# Antibody Fv mutants against pyrimidine/purine nucleoside phosphorylase

The target is pyrimidine/purine nucleoside phosphorylase from Bacteroidota.

Target sequence: MSTTNNESPVAHNSYFDGTVQSLALATDKGKATVGVMKPGKYTFGTAAPEEMIVVAGELNVKLPGEDWAVYYAHQPFSIAANQSFDVSCDNDVAYICYYG

Starting Fv, with heavy (HC) and light (LC) chains each numbered sequentially: VH: EVQLVQSGAEVKKPGSSVKVSCKASGGIFKDSIFSWVRQAPGQGLEWMGAIIPAVDLANYAQKFQGRVTITADESTSTAYMELSSLRSEDTAVYYCARKFLDNPESEYWGQGTLVTVSS VL: NFMLTQPHSVSESPGKTVTISCTRSSGSIEVDFVQWYQQRPGSAPTTVIYEDSKRPSGVPDRFSGSIDSSSNSASLTISGLKTEDEADYYCQSYDDSNKEWIFGGGTKLTVL

Folding the sequences together gives this model.
């Protein structure tokens, strides 16, 4: 009862030892990922402009030059390429992130 | 240990193409951006393009748009850069570089690949 | 695209301090992080400064980076110069309008 299929039509990404995971998709707004973060603190660098929208839960975010702020479900934030930002959450968070 | 090992030197004729490979070891492959930078003899560094494998998003310097293709293959942990319609001005050392998205301070470079285009 | 302009060469004696400038031709230097790379002859570049002023692990604290918004420039400062610092140095930043990274022209540092 094993599967040998190592190709998936939906690409999967894993960060921070599996505590942040996402699935890639194409959208009419461009390439995106839909992901889940387990409780924790995370620092991300950017290589392209990103727009991130919380889908479920509450995410604390520190954007370059700004203080920490909480983003709730359906609230977006954006960050330019070649930046870094910090996030944290006390409970599970789901999100969608658009690139480009 | 994070390492980037590039394919060997190549000698090419004008009008042909070259595809340089960059095999990555260590870390999670899709946790990275891979960049390609070239350096003509006695010249400075020139950014060519980069790929974010996690979303299969590649961007290219305007100078190379239409001639360069950058790809990544997670199954072999290898990034590729292909440059077509080669000219003598394309003679250079081609470097790949890797930066981890969840660790902005970490950046690693391959040993470089000399591509010589003889007219 | 903007350009990043560096002096072609600089020289200084061991134990002294040198500053290498990197001037952005259009748009504000403050908008996008600046990286600095060291390249010794025959070797691949290595990062000595990222995010304007941060040092990767293993880079000596005598290397420092700064931004001067009034001159629209970044600077790499190397104090206590050693002969092993003799190398080419490049600044780099990002052009968000064209989605590409831009390198400065490079500066050859000679330690006499």
């Amino acid at each position: 009862m094993s599967t040998t299929n190592n190709e998936s039509p939906v690409a999967h990404n894993s960060y921070f030892d599996g505590t942040v995971q996402s699935l890639a998709l194409a959208t009419d707004k461009g390439k995106a990922t839909v992901g889940v973060m387990k409780p924790g603190k995370y620092t991300f660098g950017t290589a392209a402009p990103e727009e991130m929208i919380v889908v479920a839960g509450e995410l604390n975010v520190k954007l370059p030059g700004e203080d920490w702020a909480v983003y709730y479900a359906h609230q977006p934030f954006s960050i330019a390429a070649n930046q870094s930002f910090d996030v944290s959450c006390d409970n599970d968070v789901a999100y969608i992130c658009y690139y480009g | 240990e994070v390492q980037l090992v590039q394919s060997g030197a190549e000698v090419k004729k004008p009008g042909s193409s070259v595809k340089v490979s960059c095999k990555a070891s260590g870390g999670i492959f899709k946790d990275s951006i891979f960049s390609w930078v070239r350096q003509a003899p006695g010249q400075g560094l020139e950014w060519m393009g980069a790929i974010i494998p996690a979303v299969d998003l590649a961007n290219y310097a305007q100078k190379f748009q239409g001639r360069v293709t950058i790809t990544a293959d997670e199954s072999t942990s290898t990034a590729y850069m292909e440059l077509s319609s080669l000219r003598s001005e394309d003679t250079a050392v081609y470097y790949c570089a890797r930066k981890f998205l969840d660790n902005p301070e970490s950046e690693y470079w391959g040993q470089g690949t000399l591509v010589t285009v003889s007219s | 695209n903007f350009m990043l302009t560096q002096p072609h060469s600089v020289s200084e004696s061991p134990g002294k301090t040198v500053t290498i400038s990197c001037t952005r031709s259009s748009g504000s230097i403050e908008v996008d992080f600046v990286q600095w790379y060291q390249q010794r002859p025959g070797s691949a570049p290595t990062t000595v400064i990222y995010e304007d002023s941060k040092r990767p692990s293993g880079v000596p604290d005598r290397f420092s980076g700064s931004i001067d918004s009034s001159s629209n420039s970044a600077s790499l400062t190397i104090s206590g110069l050693k002969t092993e610092d003799e190398a080419d140095y490049y600044c780099q930043s990002y052009d968000d309008s064209n989605k590409e990274w831009i390198f400065g022209g490079g500066t050859k540092l000679t330690v006499l």

All structures and effects on binding described here are computational estimates, not measurements.

## 1. HC L101K

HC L101K is predicted to be highly favorable for binding and gives the new baseline. Lysine keeps leucine's backbone hydrogen bond to target Gly45, packs against target Tyr15 and Phe44, and forms a salt bridge with target Glu50. A longer, unbranched side chain probably fits this CDR-H3 site better, although the mutation does not separate shape from charge.

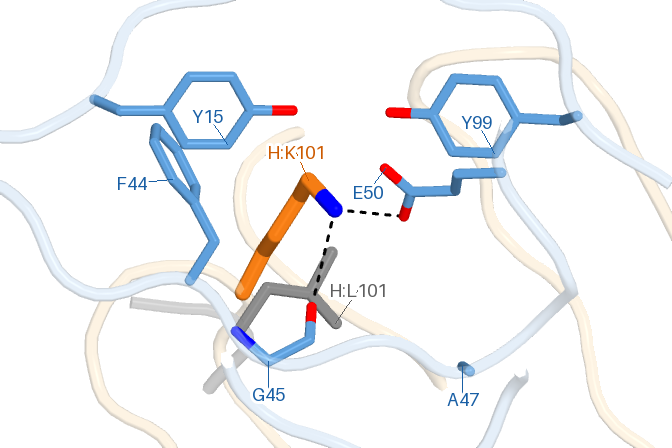
HC L101K, with the old side chain gray, the new one orange, and target residues including Tyr15, Gly45 and Glu50 blue. Dashes in these pictures mark polar contacts in a single prediction; a bond that most other predictions lack is treated as absent in the text.

## 2. HC D56L and HC K101W

With HC D56L and K101W together, the mutant is predicted to bind far more loosely than the baseline. It cannot be placed reliably on the target. The mutations remove the side chains that form salt bridges with target Lys31 and Glu50, respectively, but neither can be blamed individually.

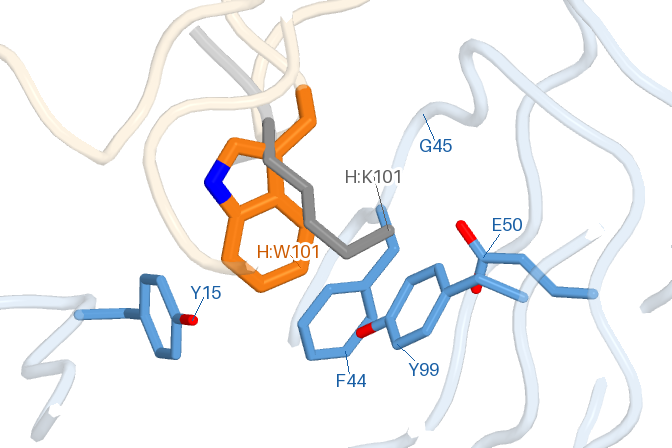
HC K101W with target Tyr15, Glu50 and Tyr99.

## 3. HC L57G and LC F33I

The HC L57G, LC F33I mutant should bind much less tightly than the baseline. Beforehand, HC Leu57 only grazes the target, while LC Phe33 rests against target Asn82 and Gln83. The mutant has no dependable bound model, so a more flexible CDR-H2 and lost aromatic packing remain conjectures.

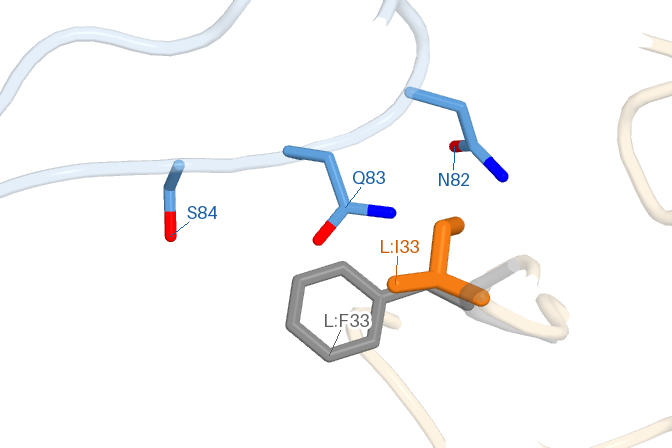
LC F33I, overlaid on the baseline pose, with target Asn82, Gln83 and Ser84.

## 4. HC D31Y

HC D31Y gives a far weaker predicted binder than the baseline. Both aspartate and tyrosine lie against target Tyr15 from this CDR-H1 position, so the contacts do not explain the loss.

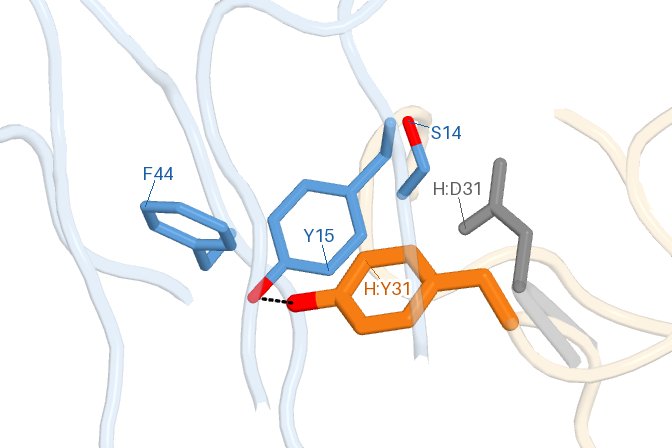
HC D31Y with target Ser14, Tyr15 and Phe44.

## 5. HC K30R

The computed effect of HC K30R is strongly favorable, and the mutation joins the baseline. In CDR-H1, arginine retains lysine's hydrogen bonds to target Asn6 and Asn13 and adds one to the backbone of target His12. Since the charge is unchanged, the gain plausibly comes from the guanidinium group's ability to donate hydrogen bonds in several directions.

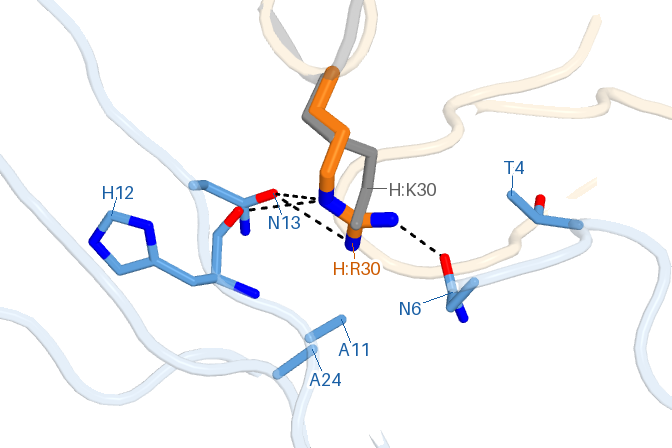
HC K30R with target Asn6, His12 and Asn13.

## 6. HC V55T

HC V55T sharply reduces predicted binding. Both residues pack against target Tyr99 from CDR-H2. Threonine resembles valine in shape but replaces a methyl with a hydroxyl, which may be costly to strip of water beside an aromatic ring.

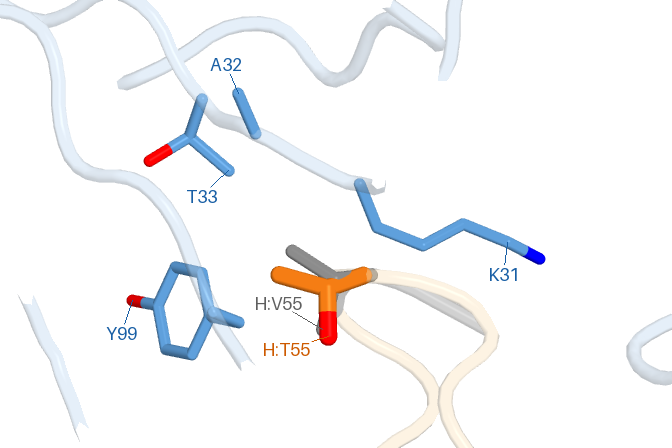
HC V55T with target Lys31, Ala32 and Tyr99.

## 7. HC A58T

HC A58T is predicted to be neutral for binding and is not retained. Threonine turns a marginal CDR-H2 contact with target Thr3 into packing, while HC Glu74 approaches the like-charged target Glu7. These changes may be unimportant or may offset each other.

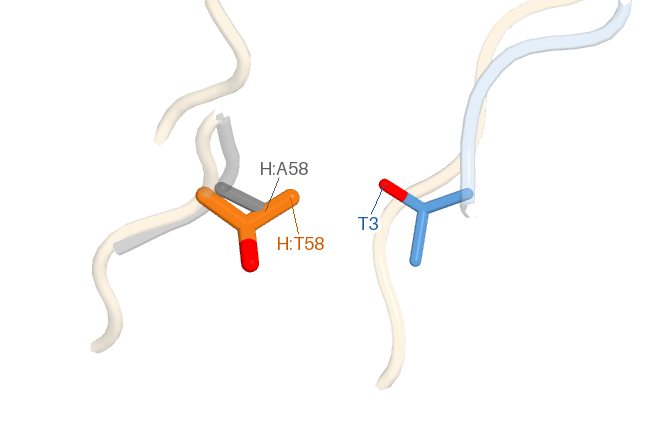
HC A58T with target Thr3.

## 8. HC K101Y and LC F33T

Combining HC K101Y with LC F33T yields a looser predicted binder than the baseline. HC Tyr101 keeps the backbone bond to target Gly45 and meets target Tyr15, Thr46 and Tyr99, but the salt bridge is lost. LC Thr33 hydrogen-bonds to the backbone of target Asn82 without phenylalanine's packing on that residue. Either mutation could be responsible.

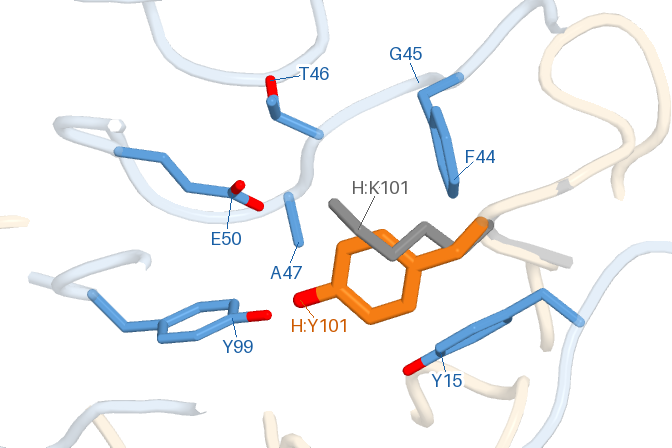
HC K101Y with target Tyr15, Gly45, Glu50 and Tyr99.

## 9. HC R30Y

The HC R30Y mutant is expected to bind far less tightly than the baseline. Arginine's hydrogen bonds to target Asn6, His12 and Asn13 give way to packing against target Ala11, and HC Ala54 loses its backbone bond to target Asn13. A ring appears to be a poor substitute for a flexible donor in this polar patch.

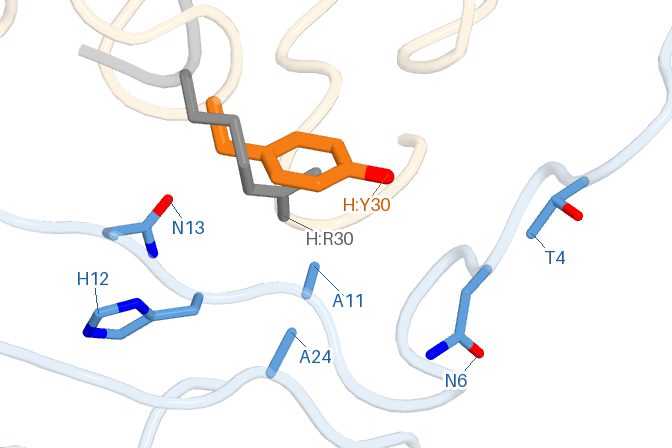
HC R30Y with target Asn6, Ala11, His12 and Asn13.

## 10. HC L57D

The Fv carrying HC L57D is modelled as a weaker binder than the baseline. Aspartate keeps leucine's faint contacts with target Lys31 and Ala48 but not those with target Tyr99 and Gly100. It forms no salt bridge, which suggests that nonpolar bulk serves better here than an unpaired charge.

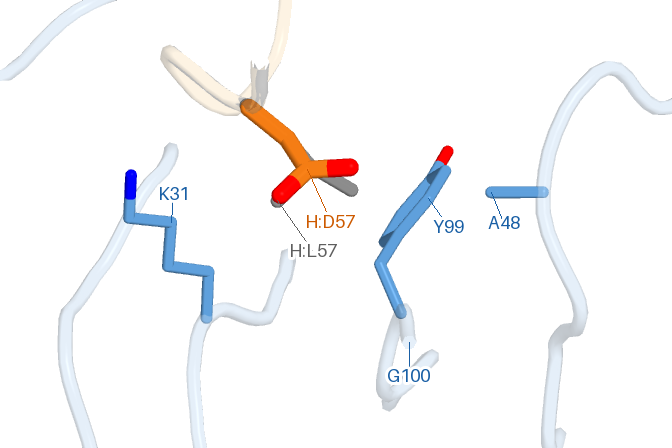
HC L57D with target Lys31, Ala48, Tyr99 and Gly100.

## 11. LC K99N

The estimated effect of LC K99N is negligible, and the baseline stands. This CDR-L3 lysine only brushes target Pro49 and Gly100, and asparagine brushes Pro49 alone, so there seems little to lose.

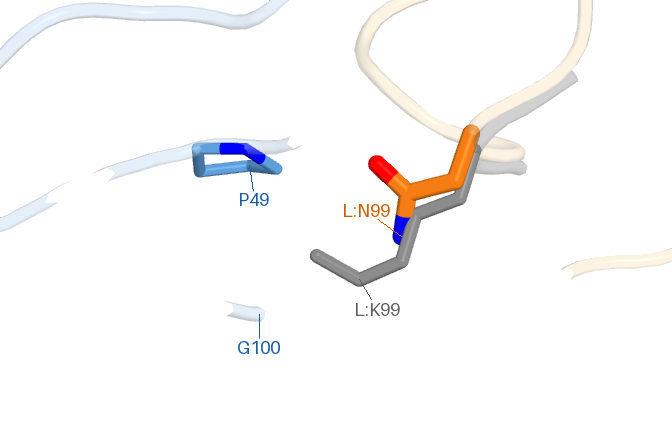
LC K99N with target Pro49 and Gly100.

## 12. HC D102S and LC W101N

Together, HC D102S and LC W101N improve predicted binding, and both enter the baseline. HC Ser102 stays against target Phe16 but gives up aspartate's hydrogen bond to that residue's backbone and its packing on target Tyr15. In CDR-L3, tryptophan's packing against target Ala47 and Asn82 is replaced by a hydrogen bond from LC Asn101 to Asn82.

Elsewhere, HC Ile52, HC Val55 and LC Phe33 gain packing against target Tyr99, Ala32 and Pro64, respectively, while some backbone hydrogen bonds disappear. The smaller side chains may let the interface resettle, but the credit cannot be divided between them.

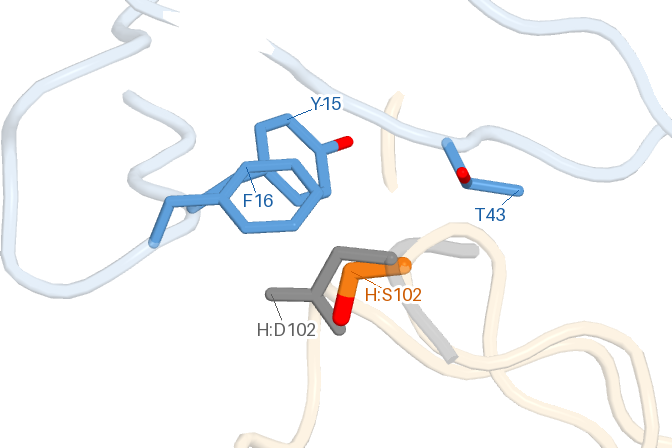
HC D102S with target Tyr15, Phe16 and Thr43.

## 13. LC K99F

LC K99F is neutral for predicted binding and is not kept. Phenylalanine packs against target Pro49 and Gly100, which lysine scarcely reaches. Added contact at this position apparently brings little benefit.

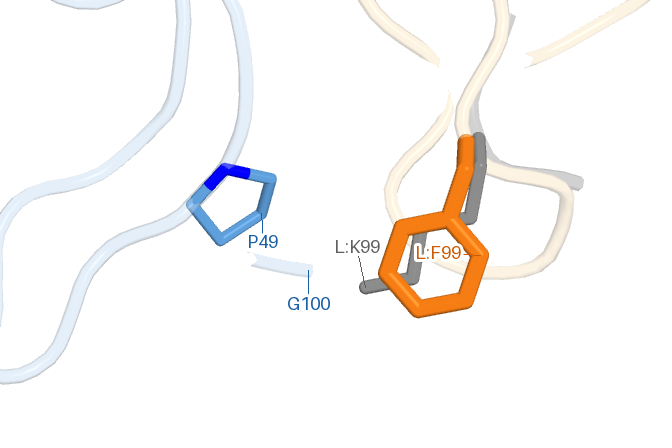
LC K99F with target Pro49 and Gly100.

## 14. LC Y94R

With LC Y94R, predicted binding is about as tight as that of the baseline, which is unchanged. Arginine preserves tyrosine's contact from CDR-L3 to target Ala81 but not that to target Pro49, again suggesting that packing on this proline matters little.

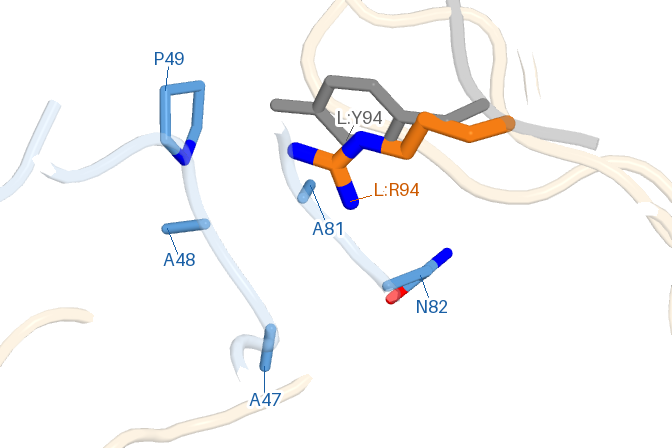
LC Y94R with target Pro49, Ala81 and Asn82.

## 15. HC P53T

The HC P53T mutant should bind about as well as the baseline and is not carried forward. Proline skims target Thr4, and threonine makes no persistent target contact. CDR-H2 does not appear to depend on proline's rigidity here.

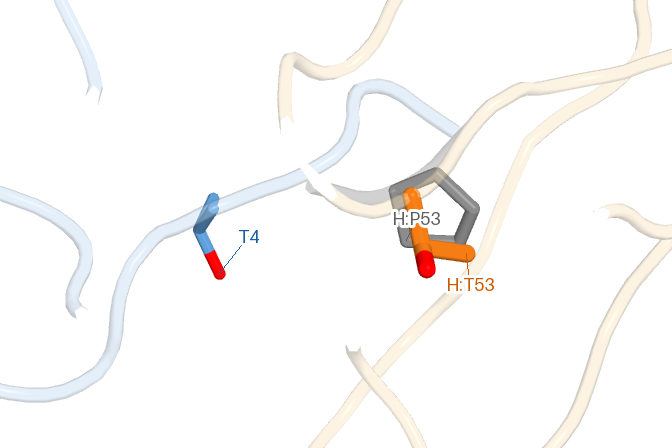
HC P53T with target Thr4.

## 16. LC Q92I

LC Q92I gives a predicted binder comparable to the baseline, so glutamine stays. Only a glancing contact with target Asn82 is lost, consistent with a minor role for this CDR-L3 position.

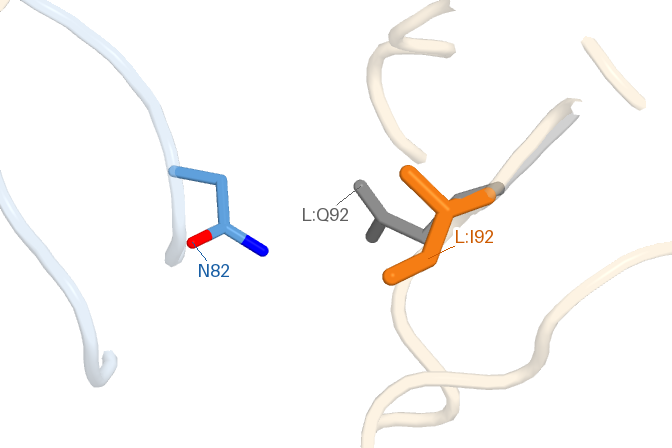
LC Q92I with target Asn82.

## 17. HC P53N and HC K101M

The computed effect of HC P53N with K101M is essentially nil, leaving the baseline in place. HC Asn53 has no lasting target contact. HC Met101 retains packing on target Tyr15 and the backbone bond to target Gly45, but loses lysine's interactions with target Glu50 and Tyr99. Unless P53N compensates, this implies that a long, flexible side chain matters more than the salt bridge.

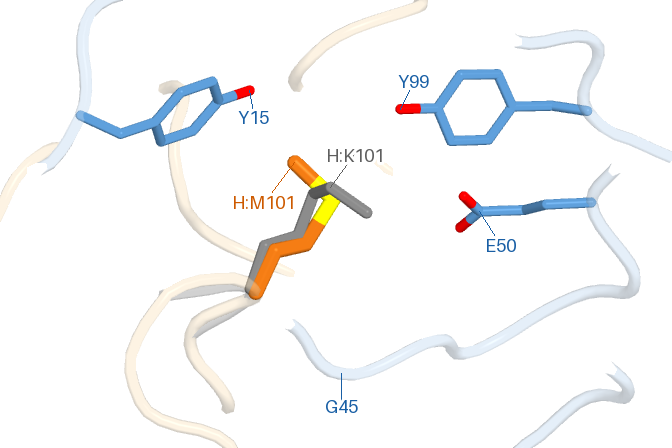
HC K101M with target Tyr15, Gly45, Glu50 and Tyr99.

## The best design and what the predictions favor

Mutant 12 is the best design overall. It carries HC K30R, L101K and D102S with LC W101N, and is predicted to bind far better than the starting Fv.

Final sequence: VH: EVQLVQSGAEVKKPGSSVKVSCKASGGIFRDSIFSWVRQAPGQGLEWMGAIIPAVDLANYAQKFQGRVTITADESTSTAYMELSSLRSEDTAVYYCARKFKSNPESEYWGQGTLVTVSS VL: NFMLTQPHSVSESPGKTVTISCTRSSGSIEVDFVQWYQQRPGSAPTTVIYEDSKRPSGVPDRFSGSIDSSSNSASLTISGLKTEDEADYYCQSYDDSNKENIFGGGTKLTVL

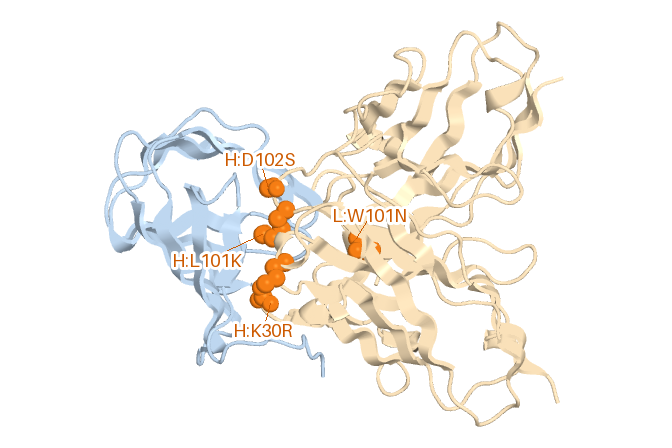
The final complex, with the target pale blue, the binder pale orange and side chains that differ from the start as orange spheres.

The clearest predicted preferences are for arginine at HC 30, bonding to target His12 and Asn13, and a long, unbranched residue at HC 101, lying against target Tyr15 while its backbone pairs with target Gly45. Lysine serves there, and methionine appears tolerated. In CDR-H2, the predictions favor nonpolar HC Val55 and Leu57 beside target Tyr99.

HC Asp56, which hydrogen-bonds to the target's N-terminal segment, and LC Phe33, against target Gln83, seem worth preserving, although each is changed only in double mutants. The small polar residues HC Ser102 and LC Asn101 are likewise supported only as a pair.

The predictions disfavor tyrosine at HC 30 or 31, threonine at HC 55, aspartate at HC 57 and, less certainly, aromatic residues at HC 101. The mutations tried at HC 53 and 58 and at LC 92, 94 and 99 make little computed difference, even where they add contact.